Interviewer: The binder covers a largely helical surface, greasy with polar edges, on the flagellar secretion chaperone FliS from Gallaecimonas.

The target is: MRMNMKQYQGADRNARLLNANPHQVILMLMDGVLEKIAVAKGCLERNDIPGKSQAIDKAIGLISGLQGVLDTESAPEASKNFSAFYDVMTQGLIEASAGRDVEQLDHLIKLFLPLRDAWRDMPEAQKQEGLNLIQQKAASKSP

The starting minibinder is: MAEVKLTKKMALELVRFFINLLENGDIDAEELLRKLREAEEEIKNMDVGENSYVEIDEELIKENFKYYARIMLANLFAKAKKEEEEEE

Here is the predicted structure of the unmutated complex.
Amino acid sequence: MRMNMKQYQGADRNARLLNANPHQVILMLMDGVLEKIAVAKGCLERNDIPGKSQAIDKAIGLISGLQGVLDTESAPEASKNFSAFYDVMTQGLIEASAGRDVEQLDHLIKLFLPLRDAWRDMPEAQKQEGLNLIQQKAASKSP
Amino acid sequence: MAEVKLTKKMALELVRFFINLLENGDIDAEELLRKLREAEEEIKNMDVGENSYVEIDEELIKENFKYYARIMLANLFAKAKKEEEEEE
């Protein structure tokens, strides 16, 4: 049975898209933040405090990943402006976790969702320009 | 239609973040900046504590995050282009 061949081709294609598409990588990080906050909320509702702490730590790690990708050395003041929102998210998560505050976790989800949606809904022409730049860089290395 | 609830402290920090973002950017943002300054004044004048929840219009947040997303993408392109030049 050759079902495994289709699965292998799908997985290889997904890995190549992730390596070549930084917009998709950032979207996956944003979706991960939302997922981990939702997991932490579910843990609190079940009184699973270790699970809540683990999920919040993972969410903060994903936010740190976003800050690291978006940080730019050429414009420190611009980097500060880009990072300020993520610092608010991180502080809010720490406070909600310490206070076991399910309502605050809900508010943080509702704050972050519009950013993820704005990133997801980015016009395709802008995404394609980034992909073309990556392809040009790869082609110049080929000769 | 949903509204976003934040503490008064977080709401002011968010609105001021958006104001700073727009002031460094596009002239066509005058209407959005006016709405943000009105929201800042309204929140500042609320007679509630810093940790009390206030509401912000979800559409105002969405419009500002659309602009922020464009800036984030532009930074990614600029970073990639600078790395290419440094490899030469």
């Amino acid at each position: 049975m050759r079902m495994n061949m289709k699965q292998y081709q799908g997985a290889d294609r997904n890995a190549r898209l992730l390596n070549a598409n930084p917009h998709q990588v950032i979207l996956m990080l944003m979706d991960g933040v939302l997922e981990k906050i939702a997991v932490a909320k579910g843990c609190l509702e079940r009184n699973d405090i270790p699970g809540k702490s683990q999920a919040i730590d993972k969410a903060i790690g994903l936010i740190s990943g976003l800050q690291g990708v978006l940080d730019t050395e050429s414009a420190p003041e611009a980097s500060k402006n880009f990072s300020a929102f993520y610092d608010v998210m991180t502080q809010g998560l720490i406070e909600a976790s310490a206070g076991r505050d399910v309502e605050q976790l809900d508010h943080l989800i509702k704050l972050f969702l519009p950013l993820r949606d704005a990133w997801r809904d980015m016009p395709e022409a802008q995404k394609q320009e980034g992909l073309n730049l990556i392809q040009q860089k790869a082609a110049s290395k080929s000769p | 239609m949903a509204e976003v609830k934040l503490t008064k402290k977080m709401a002011l920090e968010l609105v001021r973040f958006f104001i700073n973002l727009l002031e460094n950017g596009d002239i066509d943002a005058e209407e959005l900046l006016r709405k943000l300054r009105e929201a800042e004044e309204e929140i500042k004048n609320m007679d509630v504590g810093e940790n009390s929840y206030v509401e912000i219009d979800e559409e105002l947040i969405k419009e500002n995050f659309k602009y922020y997303a464009r800036i984030m993408l532009a930074n990614l392109f600029a970073k990639a282009k600078k790395e290419e030049e440094e490899e030469e």

Designer: Nothing here is measured; structures and binding effects alike are computed. Mutations are in the binder, and the residues they touch belong to FliS. Each mutant faces the baseline, the best design so far, and only improvements carry forward.

Interviewer: Does Leu76Phe/Glu87Met make a better or worse binder? In helix 3, Leu76 touches target Ile26, Val69 and Trp119; Glu87 has no lasting partner.

Designer: Worse, by prediction. Phe76 reaches Leu18 and Pro22 but leaves Trp119, perhaps too bulky for leucine's place. Met87 stays unengaged.

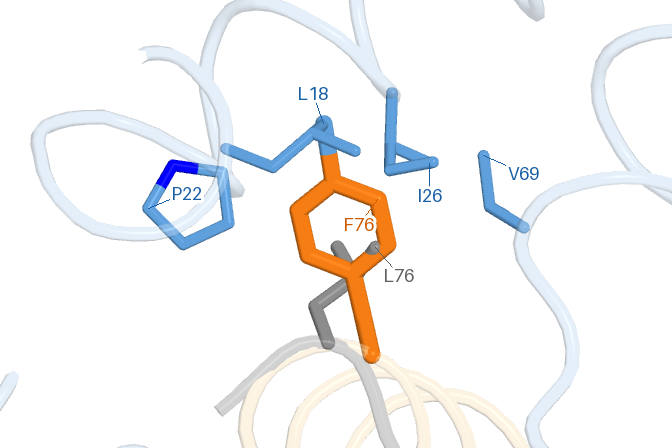
Leu76Phe, old side chain overlaid in gray and new in orange, with target Leu18, Pro22, Ile26 and Val69 in blue. Only one of the repeated predictions is pictured each time, with dashes for its possible hydrogen bonds; the text counts only contacts that most of the models share.

Interviewer: Should I prioritize Phe65Gln/Phe77Val? In helix 3, Phe65 rests on target Phe85, Leu111, Pro114 and Leu115, and Phe77 on Gly130.

Designer: Yes, predicted binding rises, making this the baseline. Gln65 keeps most of that packing and hydrogen-bonds to Leu111's backbone, which may anchor the helix. Val77 meets Glu129 and could also contribute.

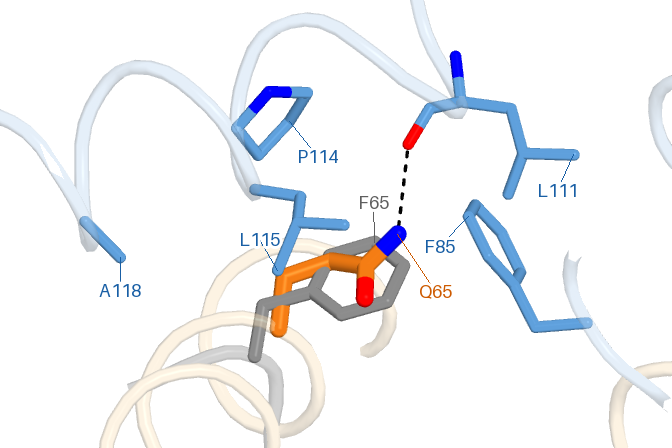
Phe65Gln with target Phe85, Leu111, Pro114 and Leu115.

Interviewer: Is Lys5Asp/Leu76Phe a gain, a loss or neutral? Lys5, in strand 1, salt-bridges target Glu103 and contacts His107; Leu76 touches Ile26, Leu70 and Trp119.

Designer: A large predicted loss. No reliable complex emerges, so I can only suspect that aspartate repels Glu103 while phenylalanine again fits poorly.

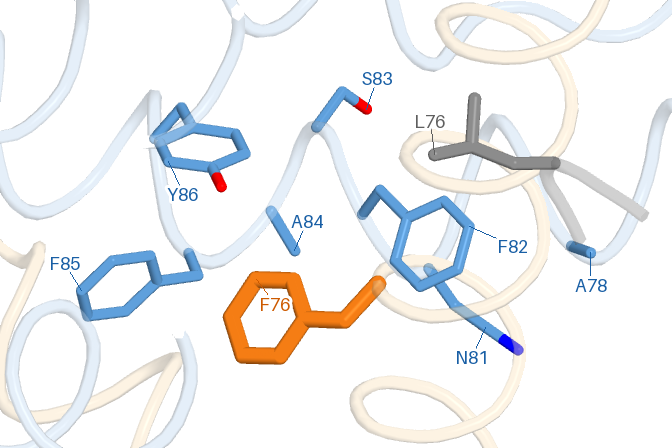
Leu76Phe superimposed on the baseline pose, with target Phe82, Phe85 and Tyr86.

Interviewer: Is binding lower or higher after Gln65Phe/Tyr68Met? Gln65 bonds to target Leu111; Tyr68, a turn along, bonds to Phe82's backbone amid Phe85, Tyr86 and Leu115.

Designer: Much lower, as modelled. The binder shifts, both hydrogen bonds vanish, and Met68 keeps only Phe82 and Leu115. This aromatic patch probably prefers a ring.

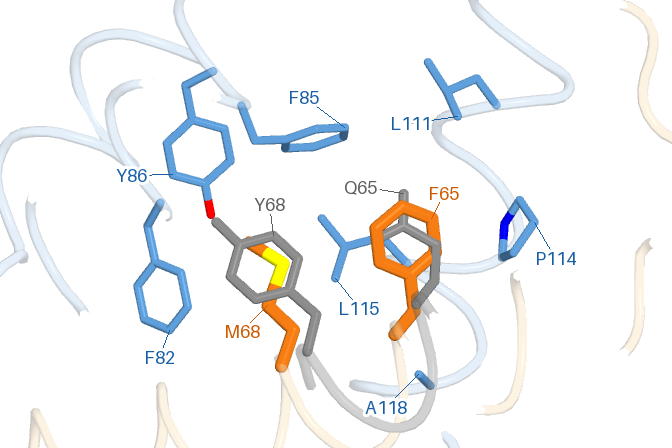
Gln65Phe/Tyr68Met with target Phe82, Phe85, Tyr86 and Leu111.

Interviewer: Does Arg70Gln/Glu83Asp change stickiness? In helix 3, Arg70 grazes target Met122 and Gln126, and Glu83 salt-bridges Lys137.

Designer: It is predicted to be about equally sticky. Gln70 remains marginal, and Asp83 touches Lys137 without the bridge, suggesting that pairing matters little.

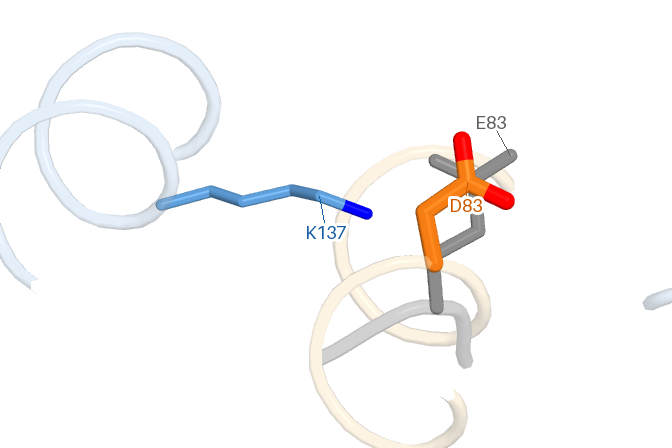
Glu83Asp with target Lys137.

Interviewer: Is the binder better or worse with Glu3Lys/Glu13Gln/Leu14Ala? Strand residue Glu3 skims target His107 and Lys110. In helix 1, Glu13 skims Val88 and Gln91, while Leu14 sits against Phe85 and Leu111.

Designer: Far worse, by prediction. Lys3 and Gln13 remain peripheral, and Ala14 hardly reaches Leu111. A hydrophobic gap is the likeliest cause, though it isn't isolated.

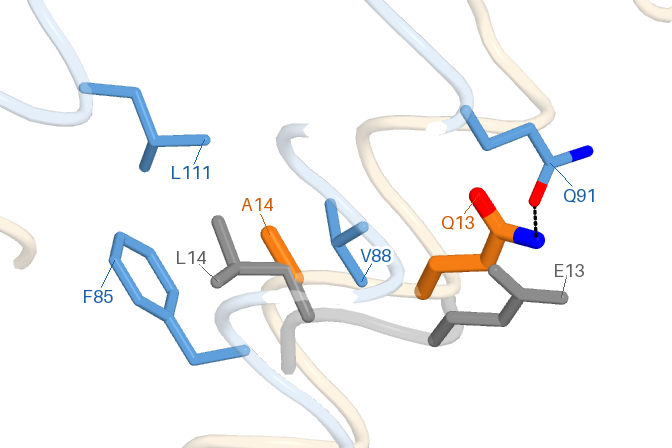
Glu13Gln/Leu14Ala with target Phe85, Val88, Gln91 and Leu111.

Interviewer: Does Met10Leu/Met72Arg deserve priority? Met10, in helix 1, touches target Gly92; Met72, in helix 3, lies among Met30, Leu70, Phe82, Leu115 and Trp119.

Designer: No, expected binding falls sharply. The binder's placement becomes uncertain, but burying a charge in that oily pocket would plausibly be costly.

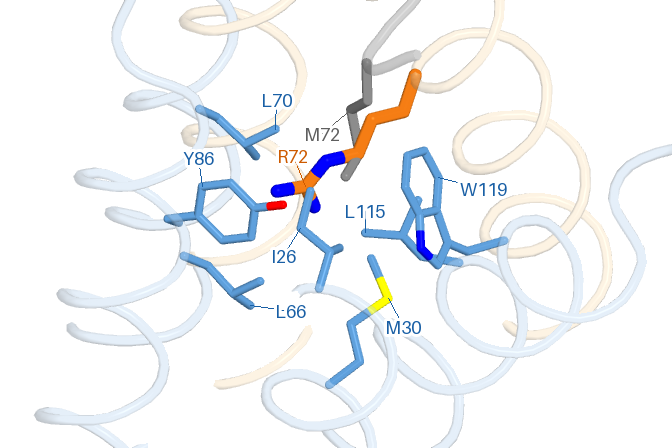
Met72Arg superimposed on the baseline pose, with target Met30, Leu70, Leu115 and Trp119.

Interviewer: Gain, loss or neutral for Leu73Trp/Ala74Gln/Lys79Gln, in helix 3? Leu73 contacts target Trp119, Met122 and Gln126, Ala74 nothing consistently, and Lys79 brushes the loop around Thr72.

Designer: A predicted gain, and the new baseline. Trp73 spans His23, Trp119, Met122 and Lys127, bonding to Lys127's backbone. Gln74 grazes Gly130 and Leu133, and Gln79 settles against Thr72. Tryptophan's broad ring and hydrogen-bond donor may help, but the mutations share the credit.

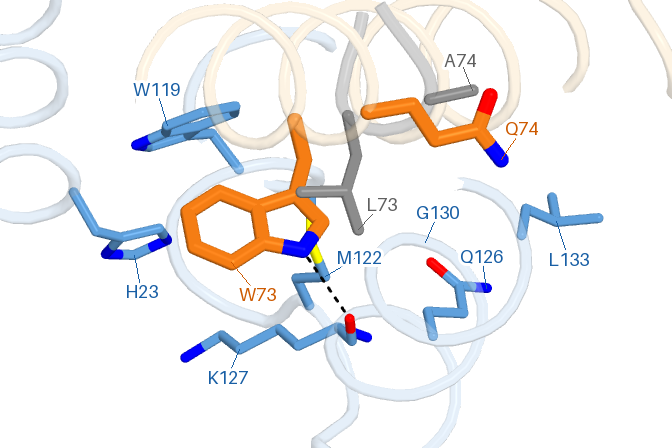
Leu73Trp/Ala74Gln with target His23, Trp119, Met122 and Lys127.

Interviewer: Does Ala69Leu/Met72Trp lower or raise binding? In helix 3, Ala69 faces target Ala118 and Trp119, and Met72 touches Met30, Leu70, Leu115 and Trp119.

Designer: Computed binding is much lower. Leu69 adds Leu115, while Trp72 leaves Leu115 and Trp119 for residues including Leu66 and Tyr86. Together they probably overfill the site.

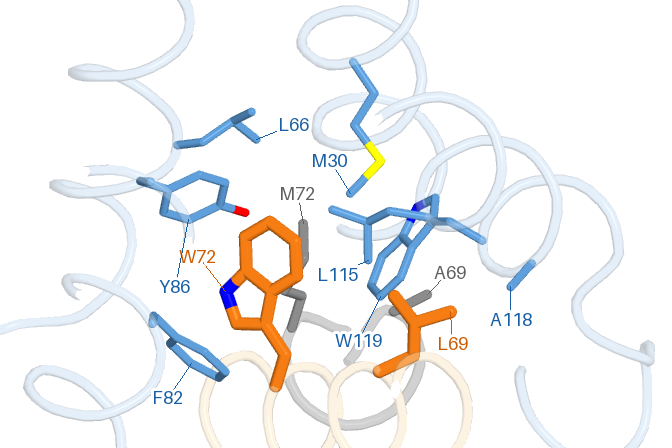
Ala69Leu/Met72Trp with target Leu66, Tyr86, Leu115 and Trp119.

Interviewer: Is Lys9Gln/Asn24Leu more or less sticky? In helix 1, Lys9 lacks a stable partner, and Asn24 brushes target Glu77 and Asn81.

Designer: About equally sticky, as modelled. Gln9 just reaches Gln91 and Leu24 brushes the same neighbors, so both seem peripheral.

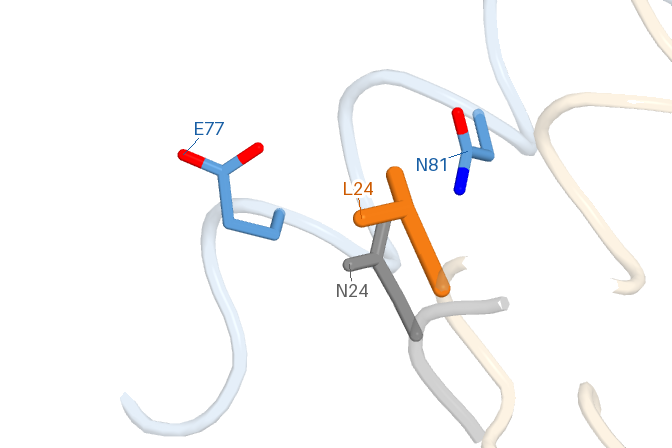
Asn24Leu with target Glu77 and Asn81.

Interviewer: Would Phe17Leu/Ala69Lys/Ala78Phe bind better or worse? Phe17, in helix 1, covers target Asn81, Phe82, Ala84 and Phe85. Ala69 meets Ala118 and Trp119, and Ala78, further along, Ile134.

Designer: Far worse, the prediction says. Leu17 loses Phe82, Lys69 loses Trp119, and Phe78 meets Asp71 instead. I suspect lysine is too long and polar for alanine's niche, though any of them could matter.

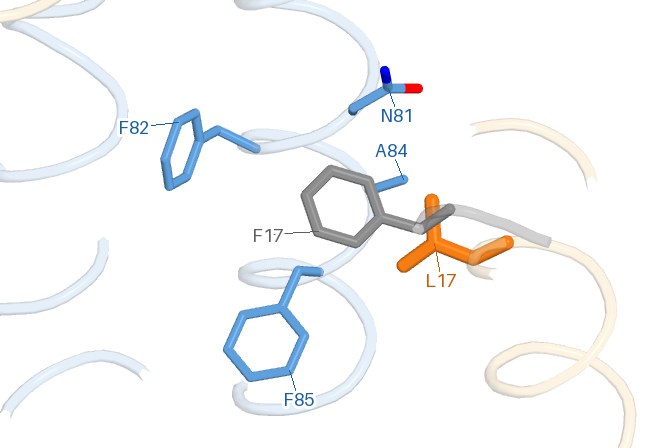
Phe17Leu with target Asn81, Phe82, Ala84 and Phe85.

Interviewer: Should I prioritize Val4His/Lys5Leu/Lys62Tyr? Strand residue Val4 contacts target His107 and Lys110, and Lys5 engages Glu103, Gln104 and His107. Lys62, in helix 3, touches Pro114.

Designer: No, predicted binding drops steeply. His4 keeps only Lys110, Leu5 only His107, and Tyr62 scarcely meets Pro114. The combined changes may loosen this edge.

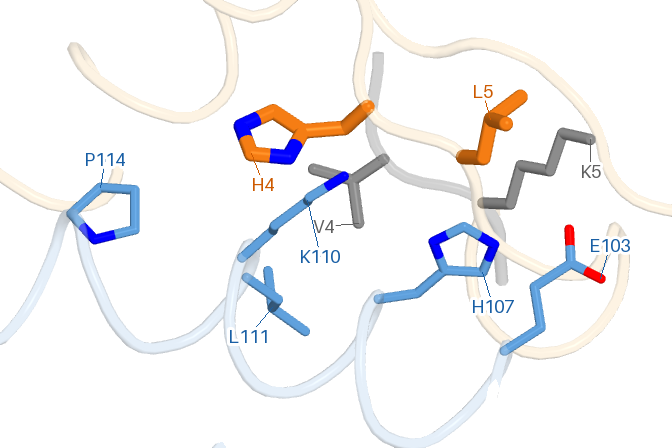
Val4His/Lys5Leu with target Glu103, His107 and Lys110.

Interviewer: How would you label Leu6Gln/Ile61Leu? Strand residue Leu6 grazes target Gln104, Leu108 and Leu111; Ile61, in helix 3, rests on Leu111.

Designer: A predicted loss. Both new residues contact Leu111, and Leu61 adds Pro114, so local packing doesn't explain it. Binder Val4 and Lys5 lose contacts, suggesting a disturbed strand.

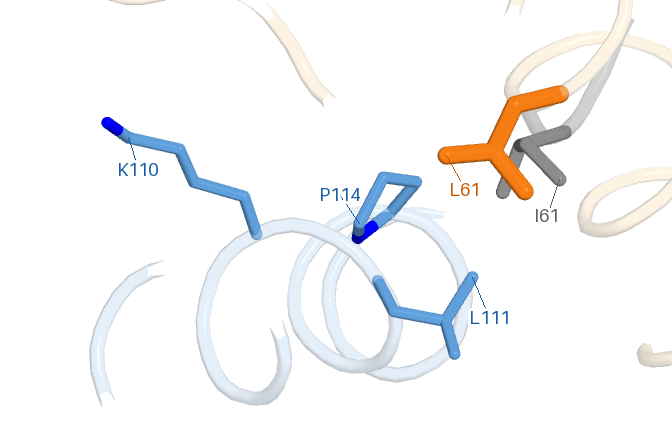
Ile61Leu with target Lys110, Leu111 and Pro114.

Interviewer: Is binding lower or higher with Met10Tyr/Asn20Asp? In helix 1, Met10 touches target Gly92, and Asn20 hydrogen-bonds to Asn81.

Designer: Essentially the same, as computed. Tyr10 reaches Val88 and Gln91 and bonds to Glu95, while Asp20 loses the Asn81 bond. The effects may cancel.

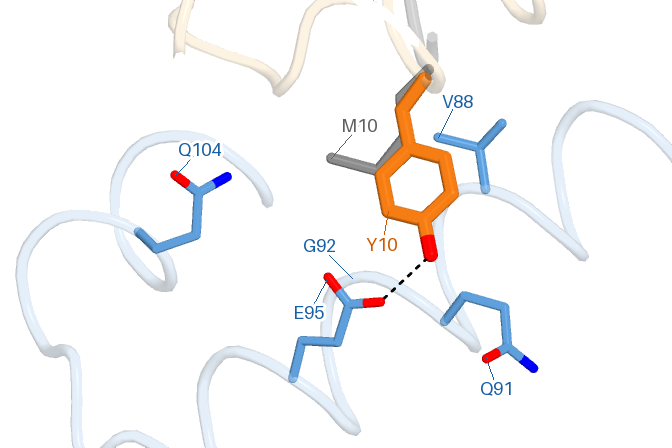
Met10Tyr with target Val88, Gln91, Gly92 and Glu95.

Interviewer: Does Tyr68Arg/Gln74Met alter stickiness? Tyr68 lies against target Phe82, Phe85 and Leu115 and bonds to Tyr86; Gln74 skims Gly130 and Leu133.

Designer: It is predicted to be far less sticky. Arg68 keeps the packing partners without the bond, and Met74 only brushes Leu133. Charge among hydrophobic residues is the likely problem.

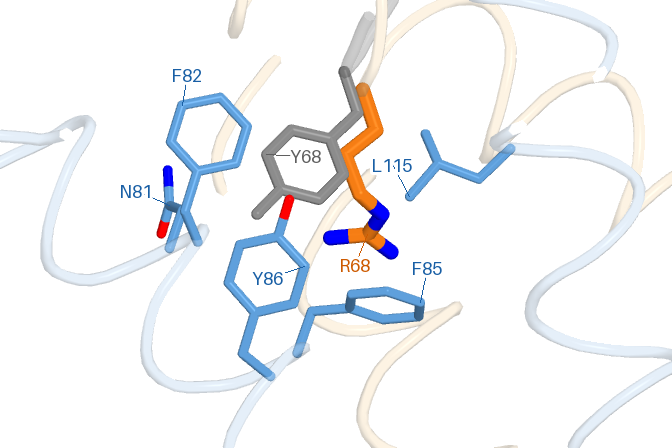
Tyr68Arg with target Phe82, Phe85, Tyr86 and Leu115.

Interviewer: Better or worse with Phe17Thr/Tyr68Phe? Phe17 covers target Asn81, Phe82, Ala84 and Phe85, and Tyr68 has the contacts just described.

Designer: Better, by prediction, so it becomes the baseline. Thr17 keeps Ala84 and Phe85, and binder Phe18 now reaches Phe85. Phe68 retains its packing without the Tyr86 bond, suggesting the ring matters more than the hydroxyl. Either mutation could drive the gain.

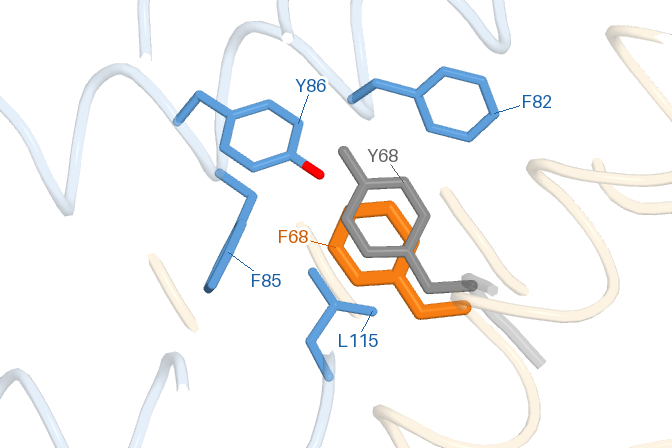
Tyr68Phe with target Phe82, Phe85, Tyr86 and Leu115.

Interviewer: Is Leu21Gln/Ile71Met one to prioritize? Leu21, in helix 1, touches target Asn81 and Phe82; Ile71, in helix 3, touches Phe82.

Designer: Not particularly; expected binding is about unchanged. Met71 keeps Phe82, and Gln21 bonds to Asn81's backbone, perhaps offsetting its lost packing.

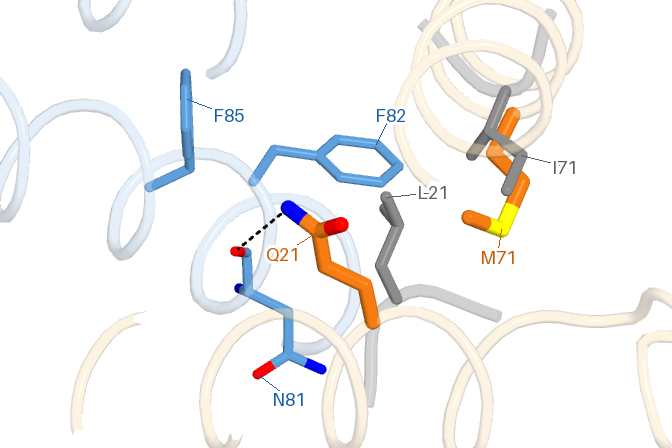
Leu21Gln/Ile71Met with target Asn81, Phe82 and Phe85.

Interviewer: Gain, loss or neutral for Glu3Tyr/Lys5Ser? Glu3's backbone bonds to target Lys110; Lys5's bonds to His107 while its side chain pairs with Glu103.

Designer: Neutral, as modelled. Both backbone bonds survive, and Ser5 adds another to Gln104. The salt bridge appears dispensable when the strand stays seated.

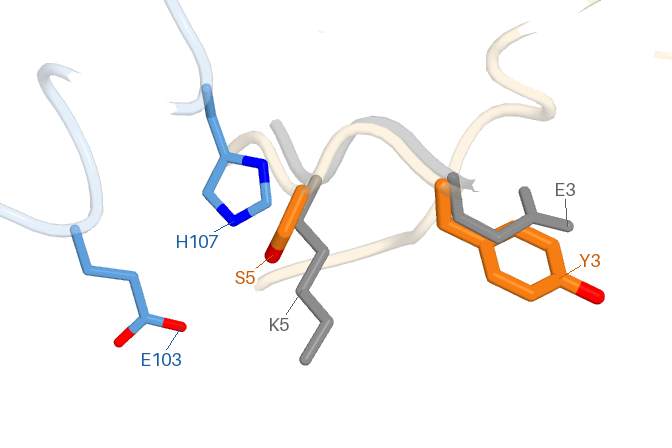
Glu3Tyr/Lys5Ser with target Glu103 and His107.

Interviewer: Which design is best overall?

Designer: The one carrying Phe17Thr/Phe65Gln/Tyr68Phe/Leu73Trp/Ala74Gln/Phe77Val/Lys79Gln. It is predicted to bind far better than the start, with a confidently modelled interface.

Its sequence is: MAEVKLTKKMALELVRTFINLLENGDIDAEELLRKLREAEEEIKNMDVGENSYVEIDEELIKENQKYFARIMWQNLVAQAKKEEEEEE

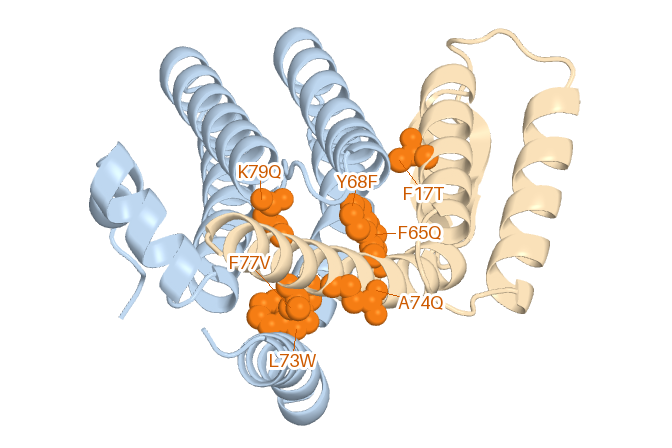
The final complex, with FliS pale blue, the binder pale orange and side chains changed from the start as orange spheres.

Interviewer: What does this target want from a binder?

Designer: The predictions favor a closely fitted hydrophobic face on binder helix 3: an aromatic ring at 68 against target Phe82 and Phe85, a small alanine at 69, flexible methionine at 72 beside target Trp119, and leucine rather than phenylalanine at 76. Around it, they favor side chains that both pack and hydrogen-bond to the target's backbone, as binder Gln65 and Gln79 do, and a broad tryptophan at 73. Binder Leu14 and a well-seated strand 1 appear to secure the region around target Leu111.

Because the mutations come in groups, these preferences are inferences. The predictions tolerate many peripheral changes, but argue against charge at binder positions 68, 69 or 72, extra bulk at 69, 72 or 76, shrinking 14, and unsettling the strand at 4 to 6.